Scientist: The target is a DUF465 domain-containing protein from Microvirga, possibly just one domain of it, and the binder is a nanobody.

Target sequence: MAVHVKYPLGHRVPNADGFYSSDILPLLQNILAELADLDFAHEKNLNRIRQSAADDAEKSAMIVRLRRQHRDMREPFVHELTTLRERIDTIFR

Starting nanobody: QVQLQESGGGVVGPGGSLRLACAFSGRTSGPDIMAWFRQTPGEERDFVAAINWSGALTSYGDFVEGRFTITRDNAKNTVNLQMNFLKPEDTADYYCAAVLWDSSGNADLYWGQGTQVTVSS

The two are predicted to dock like this:
């Protein structure tokens, strides 16, 4: 299994000592960039629903589904941030 | 309610300077990490800078090349981005972001509304 330049979160194989500070910065940047993409795509999709011709009941149902999808897509990145919390505090003190 | 408010954007000539600020509110303690991103219309966001809660460690995108400095003032719950030697390529909307951990230990990411920086002759 190869590690990609984009730092795929599910394919990380840490060194024997875990993550070094030089590894944490690219991972943090990637996580923040992925969350940024997801959050802005979500806002764009919300605006599309709000401006559509669907009635209020249809819009509400679509928004509920969209919010669920957004939460589900964000969850792995939010989990990775939580997993890194102690290392971030230790390394970036 | 967590809120982020950017300020300090504007129009400046090439080689000029601007100082962006981001005020955090809605919690008594500041965010664990603050960051800046920028976006040009039609493009994905670029990472600009990040700083941890103590201010001891900072990270910058490669395009910064030593021209920007991120700092934070925890007493005022603000983070600043000093931008020097600005180029037309730096023209973008600049967004502040904050990472906080909630009482359950889960991370959350919050975004400001953005502030426009325009570098033109």
């Amino acid at each position: 299994m190869a590690v990609h330049v984009k730092y795929p979160l599910g394919h990380r194989v840490p060194n024997a000592d875990g993550f070094y500070s030089s590894d944490i910065l690219p991972l943090l940047q990637n996580i923040l960039a992925e969350l940024a993409d997801l959050d802005f795509a979500h806002e764009k999709n919300l605006n599309r629903i709000r401006q559509s011709a669907a009635d209020d009941a249809e819009k509400s149902a679509m928004i509920v589904r969209l919010r669920r999808q957004h939460r589900d897509m964000r969850e792995p990145f939010v989990h990775e941030l939580t997993t890194l919390r102690e290392r971030i505090d230790t390394i970036f003190r | 309610q967590v809120q982020l408010q950017e300020s300090g954007g504007g129009v400046v000539g090439p080689g000029g300077s601007l100082r962006l600020a981001c005020a955090f509110s809605g919690r008594t303690s500041g965010p664990d990490i603050m960051a800046w991103f920028r976006q040009t219309p039609g493009e994905e966001r670029d990472f600009v800078a990040a700083i941890n809660w103590s201010g001891a460690l900072t990270s910058y995108g490669d395009f910064v090349e030593g021209r920007f400095t991120i700092t934070r003032d925890n007493a005022k719950n603000t983070v600043n981005l000093q931008m020097n030697f600005l180029k037309p390529e730096d023209t973008a909307d600049y967004y502040c972001a904050a990472v906080l951990w909630d009482s359950s230990g889960n991370a959350d990411l919050y975004w400001g509304q953005g502030t426009q920086v325009t570098v033109s002759s």

Where is the site?

Colleague: Numbering sequentially along each chain, it covers the target's helical stretches L25 to F40 and R74 to I88, plus loop residues F92 and R93. The starting nanobody lays its framework along target Q29 to F40, CDR2 near L25 and F92, and CDR3 against L81, T82 and R85. All structures and outcomes here come from computation, not experiment. Each trial is compared with the template, the best design so far.

Scientist: Can you tell me how binding shifts, if at all, with V99I?

Colleague: Predicted binding shifts downward. In CDR3, V99 only grazes target L32 and L81, and with isoleucine the complex cannot be placed reliably. There may be less room than those light contacts suggest.

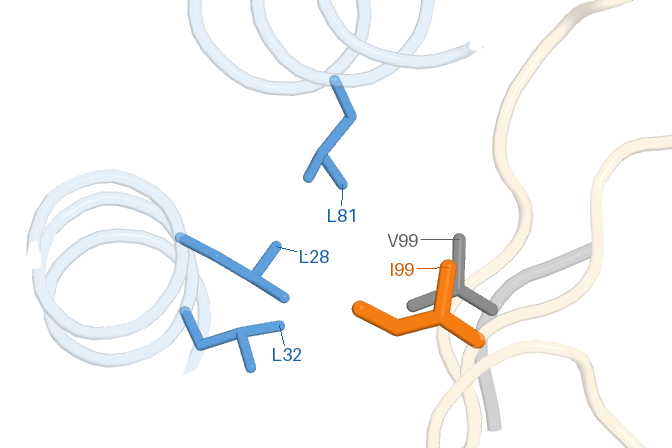
V99I near target L28, L32 and L81, with the old side chain gray, the new one orange and target residues blue. Dashes in these pictures mark polar contacts in a single prediction; only those that persist from model to model count as bonds in the text.

Scientist: Consider S59I. Does it raise, lower or preserve binding?

Colleague: It raises predicted binding greatly and becomes the template. The CDR2 serine rests on target L25 and hydrogen-bonds to Q29. Isoleucine gives up that bond but lies against L25, L28 and Q29, so covering these leucines is probably worth more. Elsewhere, binder L57 reaches target L28, F37 meets A36, and R45 forms a salt bridge with D37.

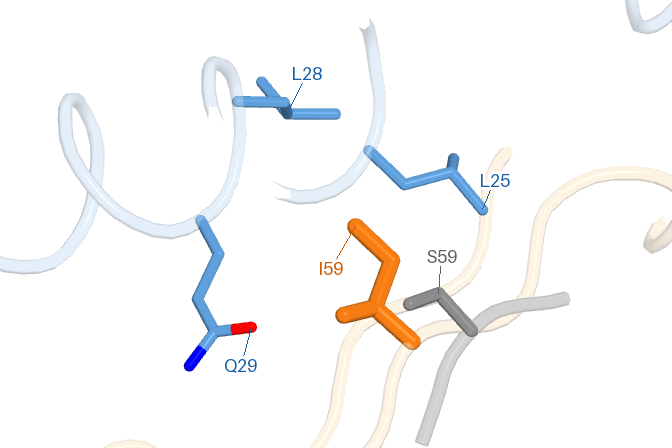
S59I with target L25, L28 and Q29.

Scientist: Does N52L+I59T+A107P+L109F improve binding, or is it a liability?

Colleague: It's a serious predicted liability. In CDR2, L52 trades a hydrogen bond to the target's F92 backbone for contact with L28, while T59 bonds to Q29 but leaves L28. In CDR3, P107 adds target V78 but, lacking an amide hydrogen, loses the backbone bond to T82. F109 adds target L32 to L35. The lost bonds may outweigh the new packing, though no single edit can be blamed.

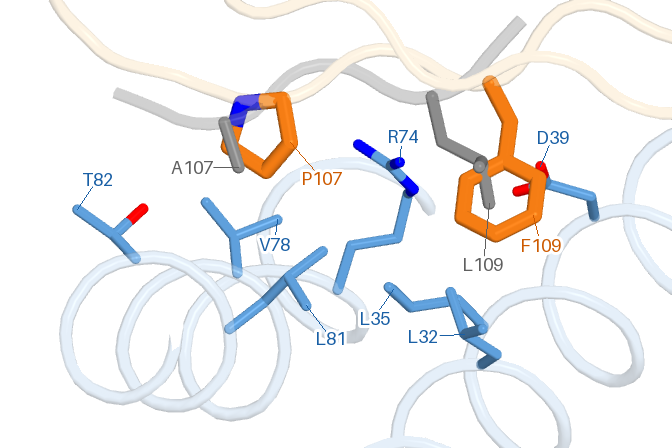
L109F and A107P with target L32, L35, V78, L81 and T82.

Scientist: How does binding shift with D32E+I59L+V99I+L109Y?

Colleague: Sharply downward in the prediction, with no dependable arrangement to inspect. In the template, CDR1's D32 skims target R85, I59 covers L25, L28 and Q29, V99 meets L81, and L109 meets L35. V99I is unfavorable alone on the starting design, but any of these edits could contribute.

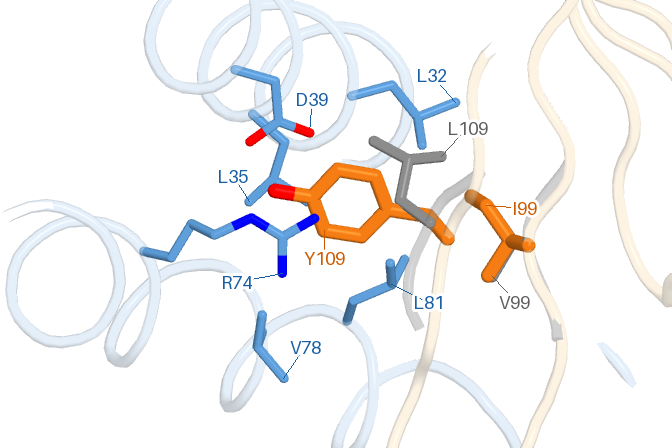
L109Y and V99I laid onto the template's pose, near target L32, L35 and L81.

Scientist: Take A50I. Is binding raised, lowered or preserved?

Colleague: Lowered substantially, the model says. CDR2's A50 hardly reaches target L32, whereas isoleucine presses against it. But binder L57 and I59 both lose target L28, and S54 loses its bond to the F92 backbone. The extra bulk seems to push its neighbors out of position.

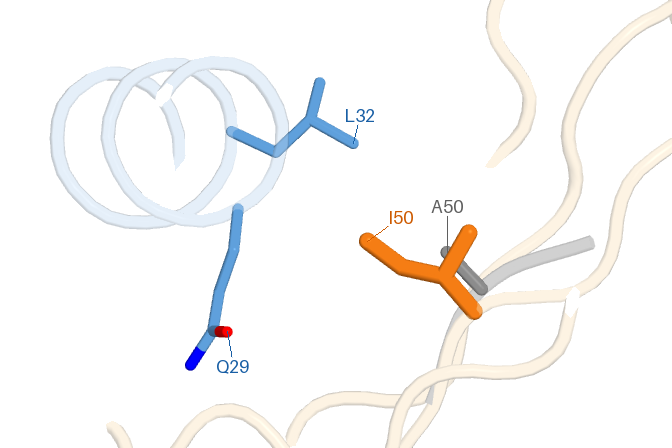
A50I with target Q29 and L32.

Scientist: Is S54N an improvement or a liability?

Colleague: A predicted liability. This CDR2 serine hydrogen-bonds to the backbones of target F92 and R93. Asparagine keeps only the F92 bond, and a new bond from binder W101 to target T82 doesn't compensate. A short hydroxyl side chain may fit this loop better than a longer amide.

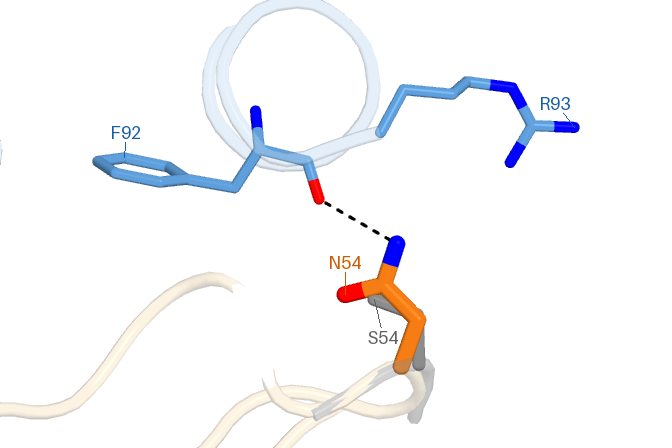
S54N with target F92 and R93.

Scientist: Which way, if any, does N52I+S54K+A56E+A107Y shift binding?

Colleague: Far downward, as modelled. I52 now touches target L28 and I88, and K54 lies on F92, but both lose their hydrogen bonds to the target backbone. E56 abandons alanine's contact with F92. Y107 keeps target L81 and adds V78 while losing the T82 bond. Losing polar anchors plausibly hurts, but the edits can't be separated.

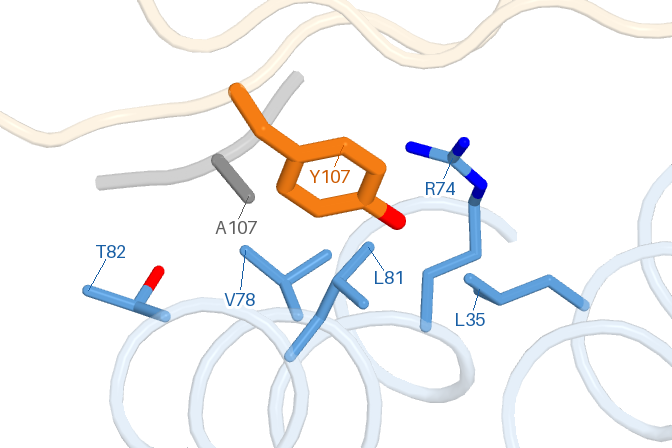
A107Y with target V78, L81 and T82.

Scientist: Consider N52G+G105Q+A107F+L109I. Does it raise, lower or preserve binding?

Colleague: It lowers predicted binding severely, leaving the placement uncertain. Glycine removes the side chain that reaches the target's F92 backbone. The other edits alter CDR3, where G105 sits lightly by target T82 and R85, A107 holds L81 and T82, and L109 meets L35. Which matters most is unclear.

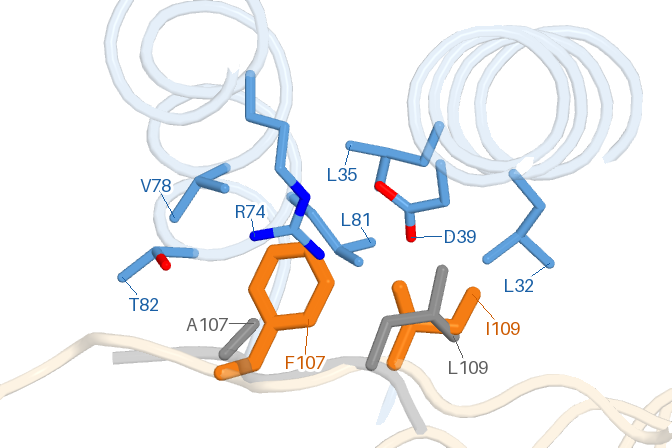
A107F and L109I with target L35, V78, L81 and T82.

Scientist: Does L57F help binding or hurt it?

Colleague: It's predicted to hurt badly. CDR2's L57 nestles among target L25, L28 and F92, and phenylalanine yields no trustworthy complex. Both side chains are hydrophobic, so the likely trouble is the ring's size and shape.

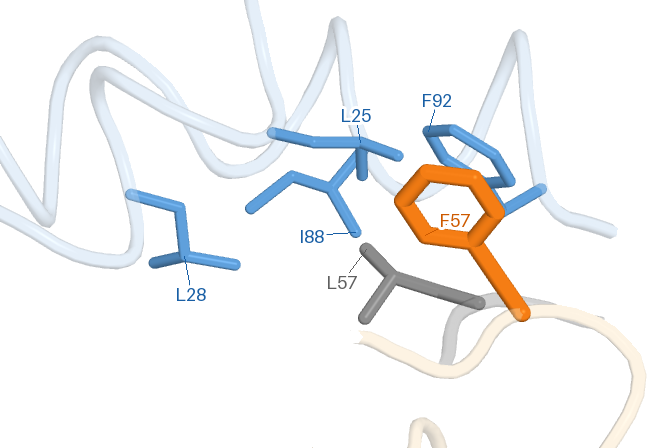
L57F laid onto the template's pose, with target L25, L28, I88 and F92.

Scientist: Can you tell me how N106P shifts binding, if at all?

Colleague: Predicted binding shifts upward, making this the template. The CDR3 asparagine brushes target T82, and proline only brushes V78 and T82. The larger changes are elsewhere: binder W101 exchanges packing on target T82 for I88 and bonds to the L81 backbone. Binder L57 also reaches I88, though R45 leaves A36. Proline restricts the backbone, so it may hold the loop in a useful shape.

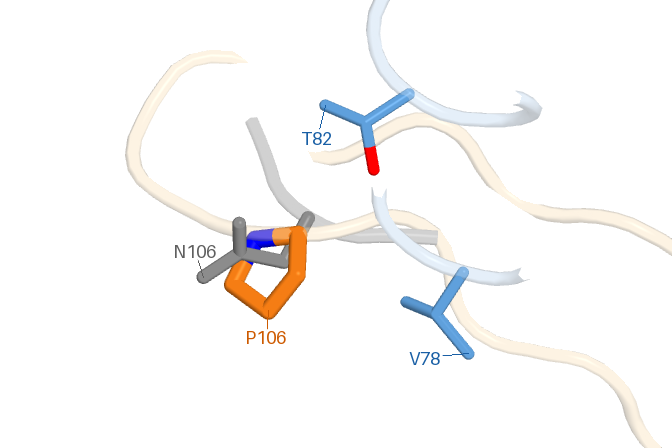
N106P with target V78 and T82.

Scientist: Take W53R+T58I+D102E+S103V. Is binding raised, lowered or preserved?

Colleague: Raised, by prediction, and the whole set joins the template. In CDR2, position 53 has no lasting target contact either way, and 58 stays at the fringe of target L25. In CDR3, 103 still skims target R85, while E102 goes from a glancing contact to a backbone hydrogen bond with it. Binder R45 regains target A36. The new bond could help, but the credit belongs to the group.

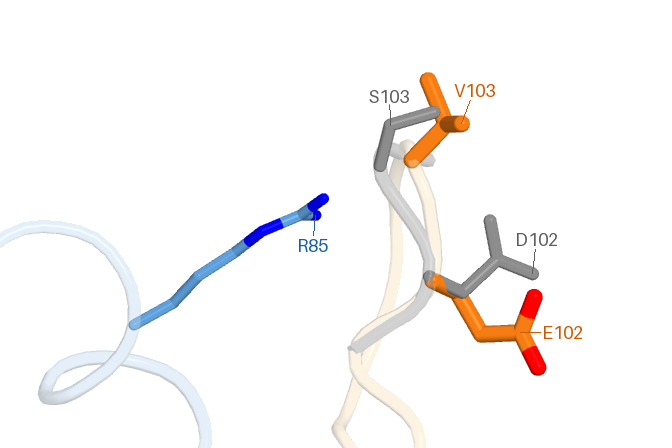
D102E and S103V with target R85.

Scientist: Does A56S+W101P+G105E+L109R improve binding, or is it a liability?

Colleague: It's a major predicted liability, with no reliable fit. The template's W101 spreads over target L81, L84, R85 and I88, with hydrogen bonds to L81 and R85, and proline can't supply that surface. Binder A56 on target F92 turns polar, while G105 near T82 and L109 on L35 become charged. Losing tryptophan is a natural suspect, but it isn't tested alone.

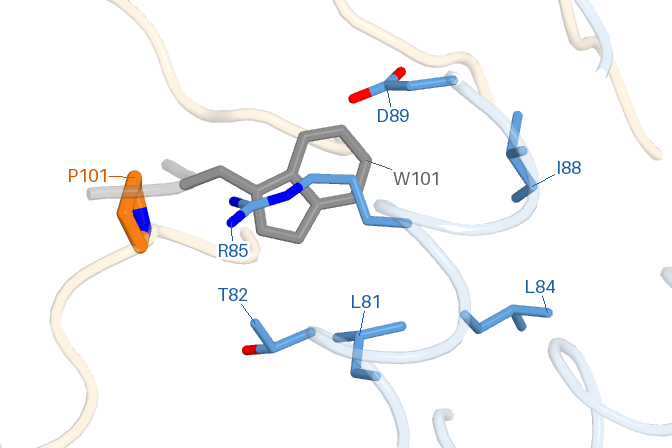
W101P with target L81, L84, R85 and I88.

Scientist: How does binding shift with D108N, if at all?

Colleague: It doesn't shift appreciably in the prediction, so the template stays. Neither side chain at this CDR3 position holds a contact with the target, which probably explains why removing the charge matters little.

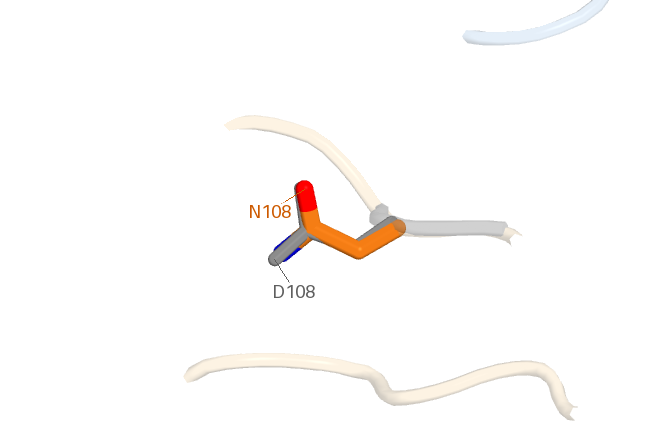
D108N, with no target residue close enough to draw.

Scientist: Consider S29F. Does it raise, lower or preserve binding?

Colleague: It roughly preserves predicted binding and isn't kept. This CDR1 position stays clear of the target as serine or phenylalanine, so the ring has nothing there to cover. Binder D32 comes near the like-charged target D89, without evident cost.

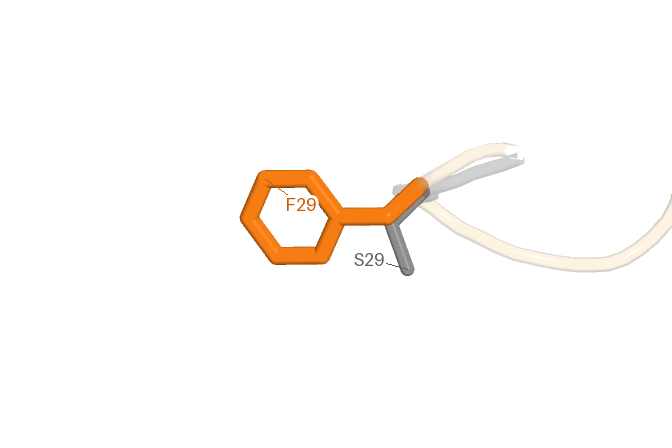
S29F, with no target residue close enough to draw.

Scientist: Is L57G an improvement or a liability?

Colleague: A large predicted liability. Leucine contacts target L25, L28, I88 and F92, whereas glycine merely grazes Y20. Binder N52 and S54 also lose their bonds to F92, and R45 loses its salt bridge to target D37. The leucine apparently helps seat the wider interface.

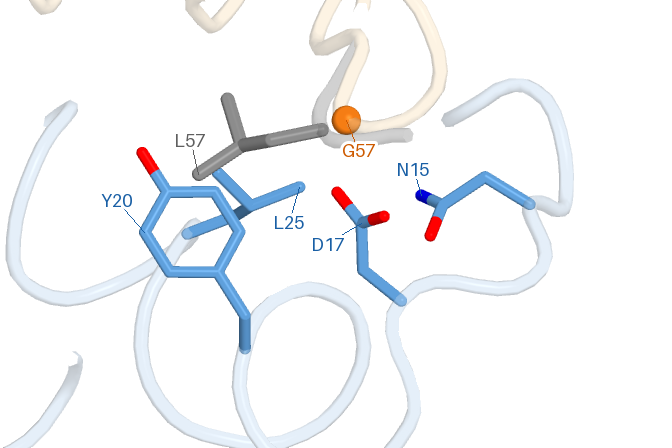
L57G, with the old binder laid onto the new pose, near target N15, D17, Y20 and L25.

Scientist: What shift, if any, comes with L57V?

Colleague: A steep downward one, as computed. Valine keeps target F92 but loses L25, L28 and I88. Taken with phenylalanine and glycine, this suggests the pocket needs leucine's particular reach and shape, beyond simple hydrophobicity.

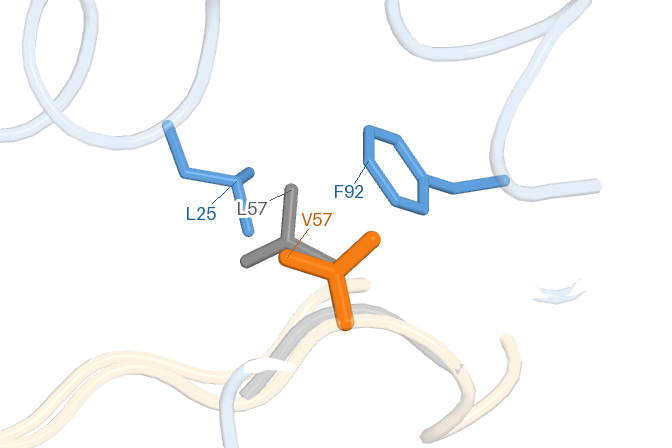
L57V, with the old binder laid onto the new pose, near target L25 and F92.

Scientist: Take S54T. Does it raise, lower or preserve binding?

Colleague: It essentially preserves predicted binding, and serine stays. Threonine keeps the bond to the target's F92 backbone and replaces the R93 bond with packing, while binder R45 loses target A36. Asparagine also loses the R93 bond and fares worse, so threonine's compact shape or added packing may compensate.

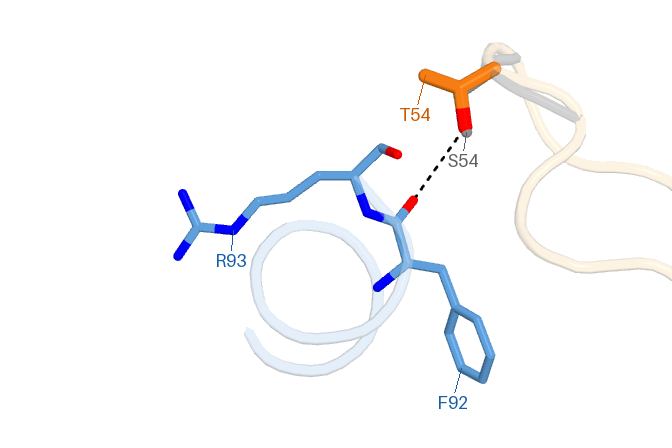
S54T with target F92 and R93.

Scientist: Does N52L alone improve binding, or is it a liability?

Colleague: It's a heavy predicted liability. Leucine lies against target I88 and F92 but can't make asparagine's hydrogen bond to the F92 backbone. Binder S54 loses its bonds to F92 and R93 as well, and L57 leaves target L28. N52 seems to organize this part of CDR2, consistent with the poor showing of every combination that replaces it.

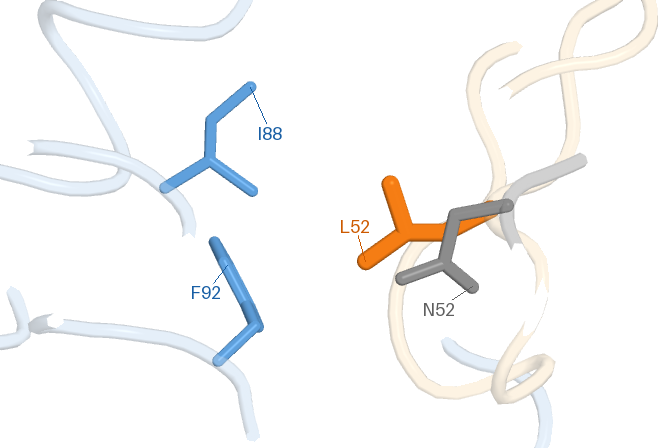
N52L with target I88 and F92.

Scientist: Which design comes out best overall?

Colleague: The one carrying W53R+T58I+S59I+D102E+S103V+N106P. Its predicted binding is far better than the starting nanobody's, and its interface is modelled with confidence.

Final sequence: QVQLQESGGGVVGPGGSLRLACAFSGRTSGPDIMAWFRQTPGEERDFVAAINRSGALIIYGDFVEGRFTITRDNAKNTVNLQMNFLKPEDTADYYCAAVLWEVSGPADLYWGQGTQVTVSS

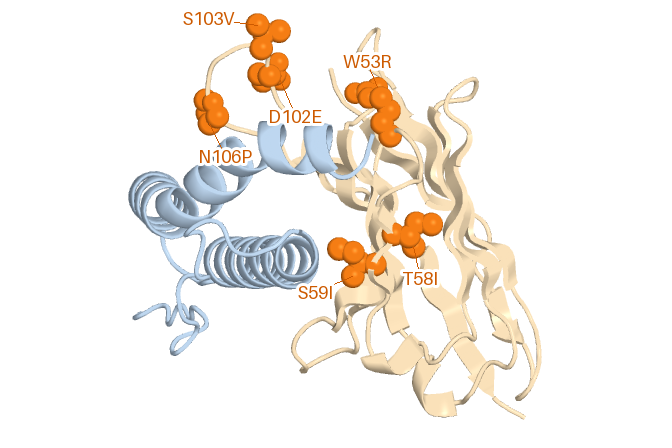
The whole final complex, with the target pale blue, the binder pale orange and side chains that differ from the start as orange spheres.

Scientist: So what does this target want from a binder?

Colleague: The predictions favor closely fitted hydrophobic side chains beside small polar anchors. In CDR2, that means isoleucine at 59 and leucine at 57, together covering target L25, L28, I88 and F92. The target's F92 and R93 loop is best met by asparagine at 52 and serine or threonine at 54.

In CDR3, the favored design has W101 across target L81 to I88, backbone bonds from E102 and A107 to R85 and T82, and L109 on L35, though those positions are only varied in groups. Proline at 106 helps by itself. The unedited framework completes the interface, with binder F37, F47, Y95 and W111 along target Q29 to F40, and R45 paired with D37.

The predictions argue against adding bulk at binder 50 or 99, resizing L57, putting asparagine at 54, or trading N52's hydrogen bond for hydrophobic contact. Edits away from the target, at binder 29 and 108, offer no clear predicted gain.